The starting design is an antibody Fv that sits against strands, loops and a helix of Prp, a ribosomal processing cysteine protease from Bacillota. All structures and outcomes here are computed, not measured.

Target: MVKVKVERSHKEIVTIKIFDHAGYADAGQDLVCAGVSSISVGMMNALDLLVPETCIFQLKEAYVEIKTKQSNEKTLLLLEGMLVQLKTLQESYSSYITINDQEV

Starting design: VH: QVQLQQSGPRLVRPSQTLSLTCAISGDSITNDRLEWNWIRQSPSRGLEWLGYTFYYEDWYNDYAVSVKSRITVNPDTSRNQFTLQLNSVTPEDTALYYCARSNEFNAFDYWGQGTLVTVSS VL: QSALTQPASVSGSPGQSITISCTGTSSGPVFRNSRSWYQQHPDKAPKVLLYYVKDLASGVSSRFSGSKSGNTASLTISGLQAEDQADYHCSSLAYSDAYVFGGGTKLTVL

Co-folded model of the target and the binder:
């Protein structure tokens, strides 16, 4: 099951972690993992290009982390958009994706 | 103070397995903000990232495409160390091998002393 | 070839400033903000100078500075000293391999 952990401070996203495997199919054929990867890697590139120097990334096999360093309105909007995309994918694969969104 | 100490044989014959060990002091291999990497250096290819292991609730690995079919990086929590195994070596694998820690800013902030490994008959 | 391109060599005289470039290539996309720089003296392991383009590593002289323009990161060494003669490497987080290094730059202090 893909685990999405969103951490907020004063209602603003400060960290998104995405880890584990969906278990939908074997590696390389897992549509849920492919969908999650497309959203997360695509958004990492968008943040890196469009709002440079605002986020720190970790990109690893079955583990992705986006953490804010210097947040602004545009960065937060992109991160909320990422969360909307992940929730949209979860609607189709609710047994394979969990999203935990908490104030820290 | 963090220190990485390397050990392992310096001569390996073609088709055999290259095995190196990196012992960690001043830090824990299960520190979930850190990755434990192997990097090699040769005159023809410069510095080349090979792979890592890291811990976040479970162990994760990643490997460079160029060696992915032959490489394994294994943690050993009881000894606070990690190993490199590179199978089916050829003379092209002759290089200076480093272990290195990377941090959450994607920088290699501590390096081992280096081990020059020669692959020849 | 590497997804990061550096000049093979640069040179400068004591007291001058020099700049070493590190440009991402289309052959393997790399992140633009996860650039790090390393100094390597002969027979020594690399030592981190800068990370996240411009953040100075602990204990490193402020004579070392970093900047970025588009896909090119730059290391600048001001007040060049004899002990700055070394190899300089850049690295980045990458999408295919977790990390990539540039080919390295040999700095000669004249």
């Amino acid at each position: 099951m893909v685990k999405v952990k969103v951490e907020r401070s004063h209602k603003e996203i400060v960290t998104i972690k995405i880890f584990d495997h969906a278990g939908y199919a074997d590696a390389g054929q897992d549509l849920v993992c492919a969908g999650v990867s497309s959203i997360s890697v695509g958004m990492m590139n968008a943040l890196d290009l469009l709002v440079p120097e605002t986020c720190i990334f970790q990109l690893k096999e079955a583990y992705v982390e986006i953490k804010t360093k210097q947040s602004n309105e545009k960065t937060l909007l992109l991160l909320e958009g990422m969360l909307v995309q992940l929730k949209t994918l979860q609607e189709s694969y609710s047994s394979y994706i969990t999203i935990n969104d908490q104030e820290v | 103070q963090v220190q990485l100490q390397q050990s392992g044989p310096r001569l390996v014959r073609p088709s055999q397995t290259l095995s190196l060990t990196c012992a960690i002091s001043g830090d824990s291999i299960t520190n979930d903000r850190l990755e434990w990497n192997w990097i090699r250096q040769s005159p023809s290819r410069g510095l080349e990232w090979l792979g890592y292991t890291f811990y976040y609730e479970d162990w994760y690995n990643d490997y460079a495409v160029s060696v992915k079919s032959r490489i394994t990086v294994n943690p050993d929590t009881s000894r606070n160390q990690f190993t490199l195994q590179l199978n089916s070596v050829t003379p092209e694998d002759t290089a200076l091998y480093y272990c290195a820690r990377s941090n959450e800013f994607n920088a290699f902030d501590y390096w081992g002393q280096g081990t020059l490994v020669t692959v020849s008959s | 070839q590497s997804a990061l391109t550096q000049p093979a060599s640069v040179s400068g005289s004591p007291g001058q400033s020099i700049t070493i470039s590190c440009t991402g290539t289309s052959s393997g996309p790399v992140f633009r903000n996860s650039r790090s720089w390393y100094q390597q003296h002969p027979d020594k392991a690399p030592k981190v100078l800068l990370y996240y383009v411009k953040d100075l590593a602990s204990g490193v002289s402020s004579r070392f500075s970093g900047s970025k323009s588009g896909n090119t990161a730059s290391l600048t060494i001001s007040g060049l000293q004899a002990e700055d003669q070394a190899d300089y490497h850049c690295s980045s987080l990458a999408y295919s391999d977790a990390y990539v290094f540039g080919g390295g730059t040999k700095l000669t202090v004249l």

Numbering runs sequentially along each chain, not by an antibody scheme. The heavy chain gathers aromatic rings around target Phe19, Lys60 and Tyr63. The light chain covers the target's helix around Asp48 and the stretch from Pro52 to Leu59. Each variant is made from, and compared with, the best design so far, called the parent.

What happens to binding when the binder carries light-chain R32I? The arginine forms a salt bridge and a backbone hydrogen bond with target Asp48 and rests against Leu49.

Result: Predicted binding deteriorates. Isoleucine keeps only the backbone bond, so the lost charge pairing and packing probably mattered.

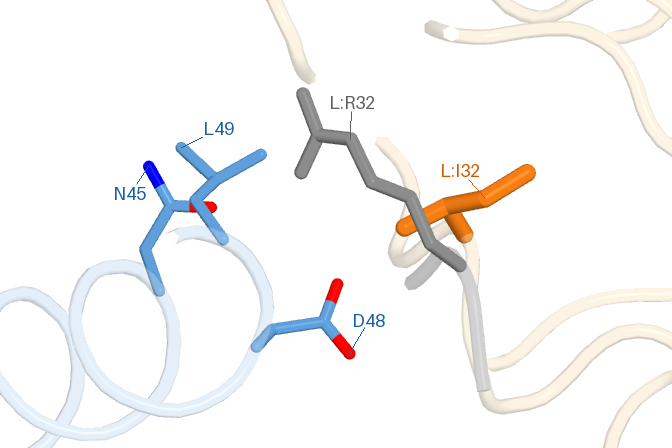
Light-chain R32I with target Asn45, Asp48 and Leu49, showing the old side chain in gray, the new in orange and target residues in blue. Each close-up shows one of several predicted models, with close polar atoms joined by dashes; the text follows the consensus of the predictions, so the two can differ.

Is light-chain F31M/R32S an upgrade over the parent? The phenylalanine touches target Met44, Asp48, Phe57 and Leu59, while the arginine pairs with Asp48.

Result: No, it is a predicted downgrade. Methionine reaches only target Met44 and Phe57, and serine hydrogen-bonds to Asp48 without offering a charge. Either change could be responsible.

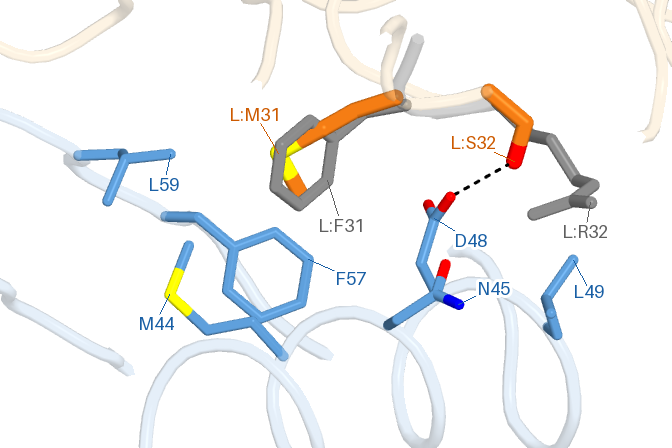
Light-chain F31M/R32S with target Met44, Asp48, Leu49, Phe57 and Leu59.

Does heavy-chain N61S improve recognition of the target? The asparagine only grazes target Glu61.

Result: No, modelled recognition is essentially unaffected, and the parent stays. Serine is just as peripheral, and contacts gained nearby bring no clear benefit.

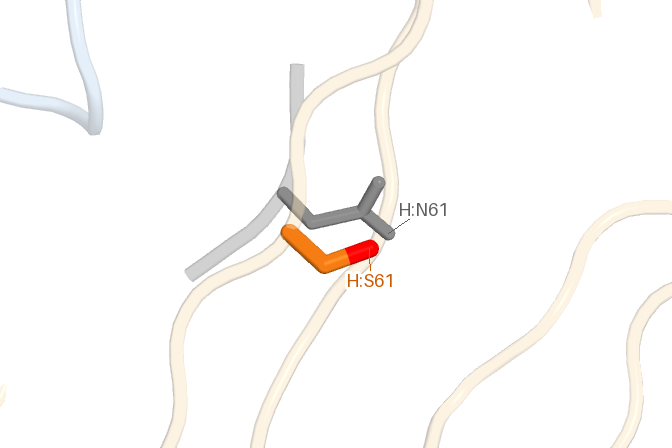
Heavy-chain N61S, with no target residue close enough to draw.

What does heavy-chain E35Y/F54I do to affinity? The glutamate forms a salt bridge with target Lys60, and the phenylalanine lies against Lys60 and Tyr63.

Result: It sharply lowers predicted affinity. The binder cannot be placed reliably, so there are no new contacts to read. Crowding by the tyrosine and loss of the phenylalanine ring are both plausible causes.

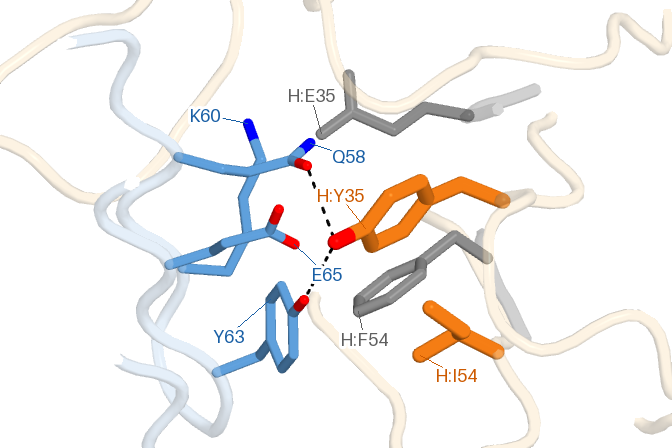
Heavy-chain E35Y/F54I with target Gln58, Lys60, Tyr63 and Glu65.

Does the light-chain R32P variant show enhanced affinity? The arginine holds target Asp48 through both side chain and backbone.

Result: No, computed affinity is greatly diminished. Proline hardly reaches target Asp48, and neighbouring light-chain Asn33 also loses its backbone bond to that residue. Proline lacks an amide hydrogen and constrains the loop, which may explain why it costs more than isoleucine.

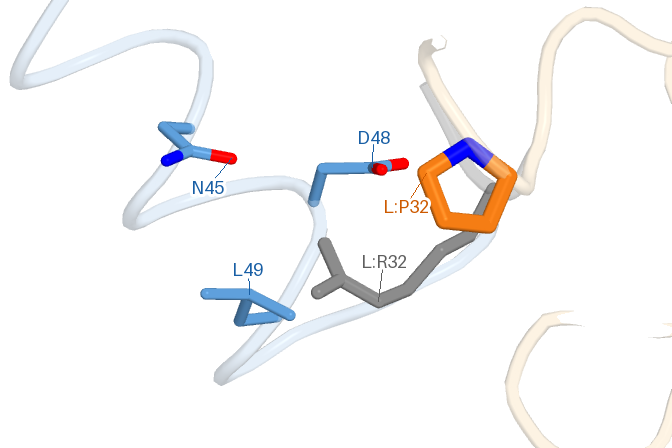
Light-chain R32P with target Asn45, Asp48 and Leu49.

Does light-chain Y52W strengthen or weaken the complex? The tyrosine nestles among target Glu53, Cys55, Ile56 and Lys69 and hydrogen-bonds to the Cys55 backbone.

Result: It is predicted to do neither, so the parent stays. Tryptophan keeps the packing without the hydrogen bond, suggesting that the ring matters most.

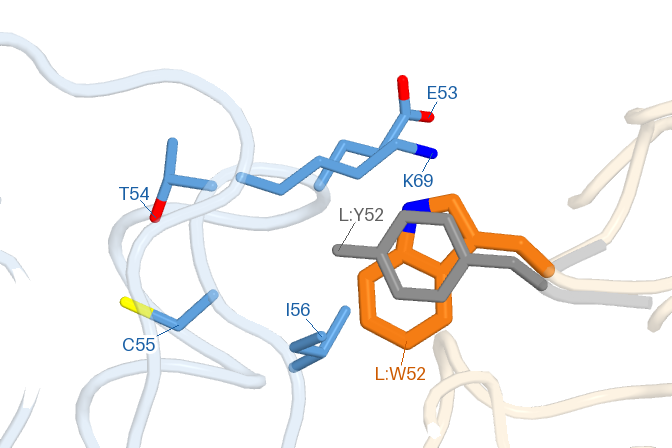
Light-chain Y52W with target Glu53, Cys55, Ile56 and Lys69.

What happens to binding with light-chain F31L? The phenylalanine spans the target's helix at Met44 and Asp48 and its strand at Phe57 and Leu59.

Result: Binding is expected to deteriorate. Leucine retains only target Asp48 and Phe57, and light-chain Tyr95 loses its hold on target Asn45. The smaller side chain probably fills this space less well.

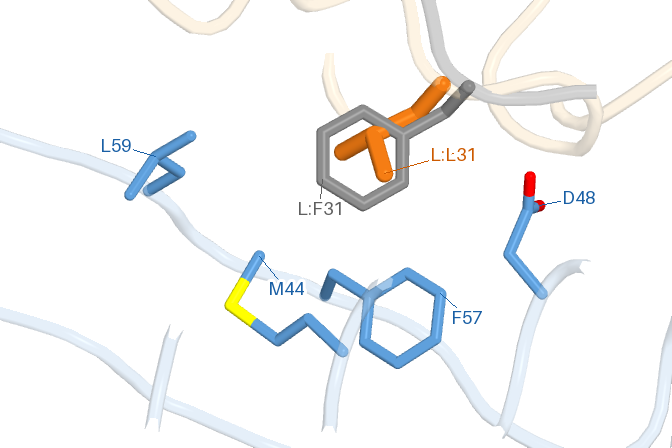
Light-chain F31L with target Met44, Asp48, Phe57 and Leu59.

Is heavy-chain Y60F/light-chain Y52F an upgrade? The heavy-chain tyrosine hydrogen-bonds to target Asp20 and touches Ala62; the light-chain one bonds to the target's Cys55 backbone.

Result: No, it is a sideways move in the prediction and is not kept. Both bonds disappear, but light-chain Phe52 preserves its packing and heavy-chain Phe60 meets target Phe19, Ala62 and Tyr63. The bonds may be minor, or the added packing may compensate.

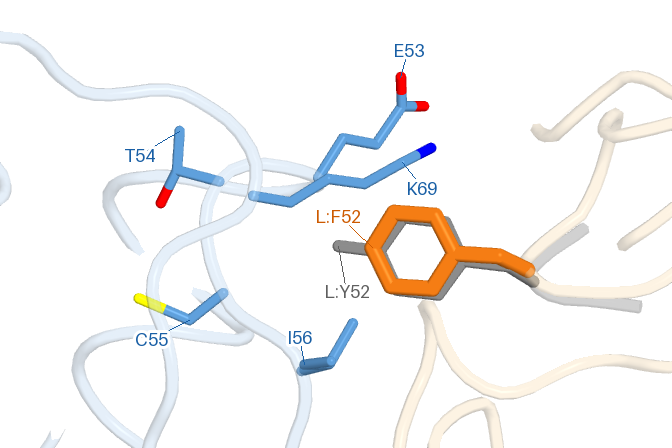
Light-chain Y52F with target Glu53, Cys55, Ile56 and Lys69.

Does heavy-chain E35S improve recognition? The glutamate lies against target Lys60 and pairs with its charge.

Result: Yes, predicted recognition improves, and this variant becomes the parent. Serine scarcely contacts target Lys60, but heavy-chain Tyr52 gains a hydrogen bond to the target's Glu61 backbone, and light-chain Leu93 reaches target Leu59. Both contacts also appeared with light-chain R32I, so they cannot fully explain the gain. Perhaps burying the glutamate cost more than its salt bridge repaid.

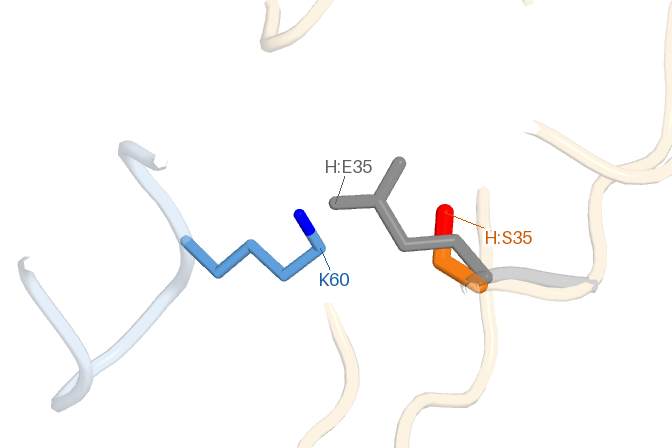
Heavy-chain E35S with target Lys60.

What does heavy-chain Y60R/light-chain F31L do to affinity? In this parent, the tyrosine touches target Ala62, and the phenylalanine still covers target Met44, Asp48, Phe57 and Leu59.

Result: It raises predicted affinity, and both changes carry forward. Arginine forms a salt bridge with target Asp20 and a hydrogen bond to the Ala62 backbone, while leucine again gives up target Met44 and Leu59. Since F31L alone hurt the earlier parent, the arginine may supply the gain, but it is never tested alone.

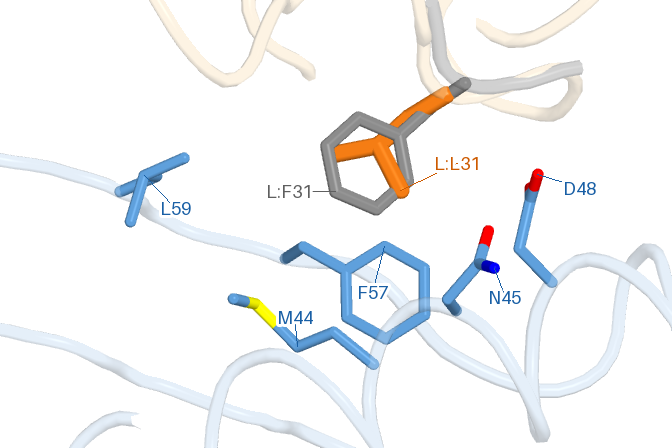
Light-chain F31L with target Met44, Asn45, Asp48, Phe57 and Leu59.

Does the heavy-chain L34V variant show enhanced affinity? The leucine, in CDR-H1, makes no lasting contact with the target.

Result: Yes, computed affinity is enhanced, making this the parent. Valine makes no lasting contact either, so contacts do not explain the result. An effect on loop shape is possible.

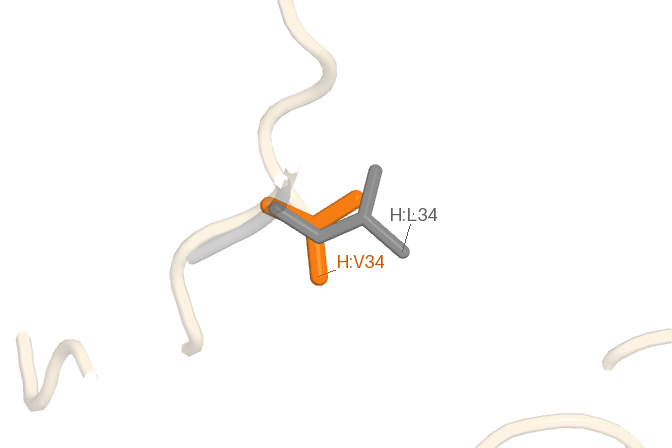
Heavy-chain L34V, with no target residue close enough to draw.

Does light-chain Y52F alone strengthen or weaken the complex? The tyrosine now hydrogen-bonds to the backbones of target Glu53 and Cys55.

Result: It does neither in the model, and tyrosine stays. Phenylalanine loses both bonds yet still fits against target Glu53, Cys55, Ile56 and Lys69, so the hydroxyl appears dispensable.

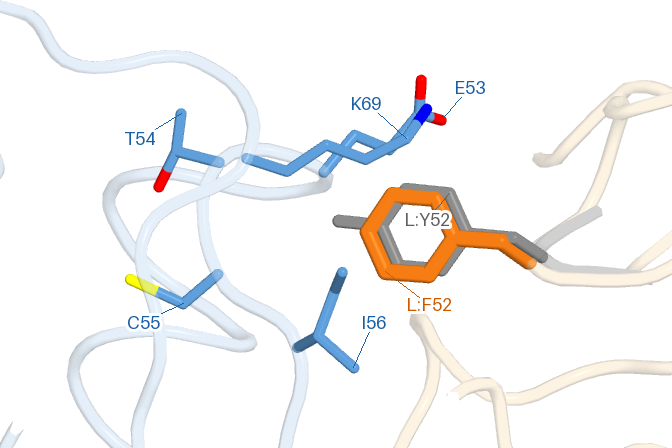
Light-chain Y52F with target Glu53, Cys55, Ile56 and Lys69.

What happens to binding with heavy-chain R60Y/light-chain Y95F? The arginine engages target Asp20 and Ala62. The tyrosine touches target Val41 and Leu59 and bonds to the Asn45 backbone.

Result: Predicted binding deteriorates. Heavy-chain Tyr60 trades the salt bridge for a bond to the target's Asp20 backbone, and light-chain Phe95 keeps its packing but only leans on target Asn45. Either lost polar interaction could account for the decline.

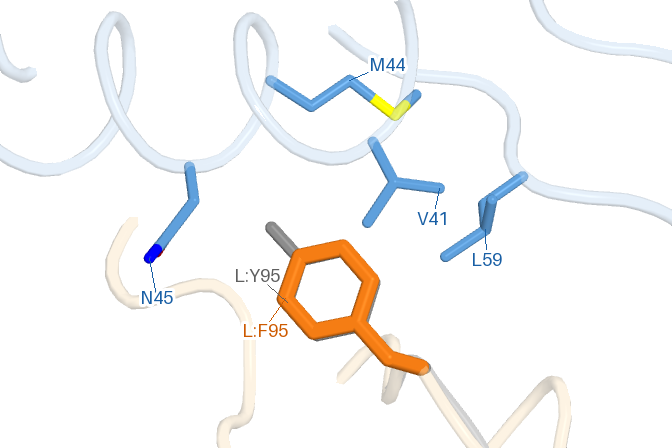
Light-chain Y95F with target Val41, Met44, Asn45 and Leu59.

Is light-chain Y52K an upgrade? The tyrosine ring lies against target Glu53, Cys55, Ile56 and Lys69.

Result: No, it is a large predicted downgrade. Lysine loses that packing and puts a positive charge beside target Lys69, while light-chain Leu31 also loses its contacts. Ring loss and repulsion probably act together.

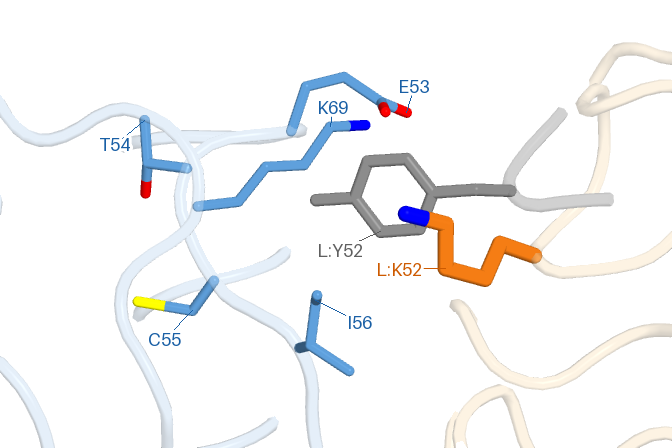
Light-chain Y52K with target Glu53, Cys55, Ile56 and Lys69.

Does heavy-chain Y52Q/light-chain R32V improve recognition? The tyrosine rests on target Lys60 and bonds to the Glu61 backbone; the arginine engages target Asp48 and Leu49.

Result: No, modelled recognition worsens. Glutamine touches target Lys60 but misses Glu61, and valine keeps only its backbone bond to target Asp48. Both losses may contribute.

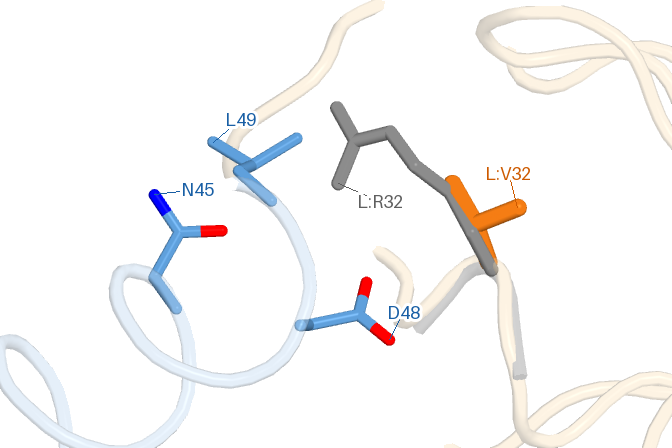
Light-chain R32V with target Asn45, Asp48 and Leu49.

What does heavy-chain Y52F do to affinity? The tyrosine contacts target Lys60 and hydrogen-bonds to the Glu61 backbone.

Result: It lowers predicted affinity. Phenylalanine keeps the packing but loses the bond, and light-chain Tyr99 loses its hydrogen bond to target Lys60. Unlike the hydroxyl of light-chain Tyr52, this one seems to matter.

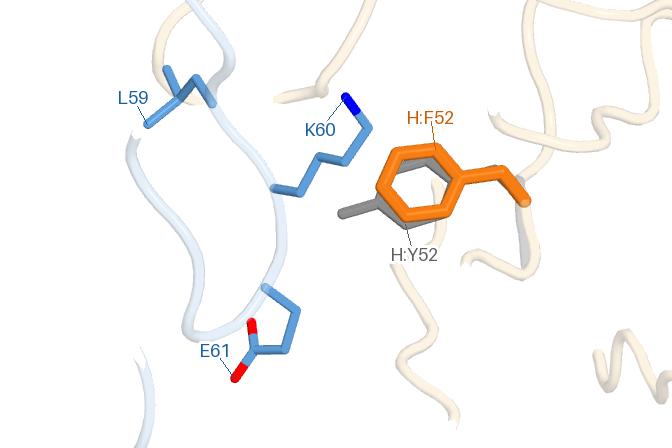
Heavy-chain Y52F with target Leu59, Lys60 and Glu61.

The best design carries heavy-chain L34V/E35S/Y60R and light-chain F31L. It is predicted to bind far better than the start, with a confidently modelled interface.

Final design: VH: QVQLQQSGPRLVRPSQTLSLTCAISGDSITNDRVSWNWIRQSPSRGLEWLGYTFYYEDWRNDYAVSVKSRITVNPDTSRNQFTLQLNSVTPEDTALYYCARSNEFNAFDYWGQGTLVTVSS VL: QSALTQPASVSGSPGQSITISCTGTSSGPVLRNSRSWYQQHPDKAPKVLLYYVKDLASGVSSRFSGSKSGNTASLTISGLQAEDQADYHCSSLAYSDAYVFGGGTKLTVL

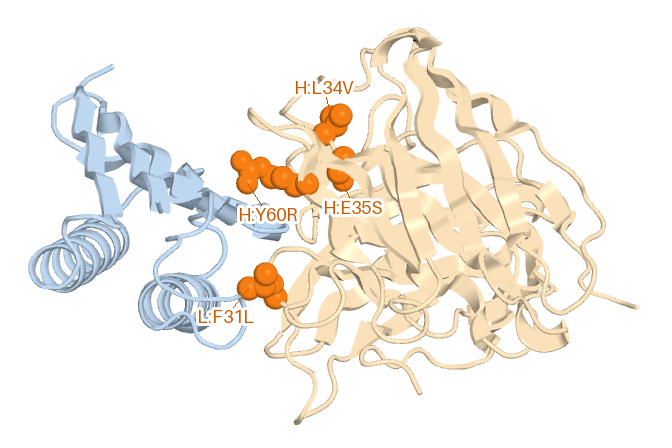
The final complex, with the target pale blue, the binder pale orange and side chains that differ from the start as orange spheres.

On the light chain, the predictions favor Arg32 facing target Asp48, with the backbone bonds of light-chain positions 32 and 33 intact. Light-chain position 52 calls for an aromatic ring, with tyrosine, phenylalanine and tryptophan comparable. At light-chain position 31, phenylalanine beats leucine in the only direct comparison, even though the best design carries leucine.

On the heavy chain, the predictions favor Tyr52 with its hydroxyl, a small Ser35 near target Lys60, and Val34 away from direct contact. Heavy-chain Arg60 opposite target Asp20, heavy-chain Phe54 and light-chain Tyr95 also look worth keeping, though their evidence comes from paired changes. Above all, the predictions advise against proline at light-chain position 32, lysine at light-chain position 52 and the heavy-chain E35Y/F54I combination.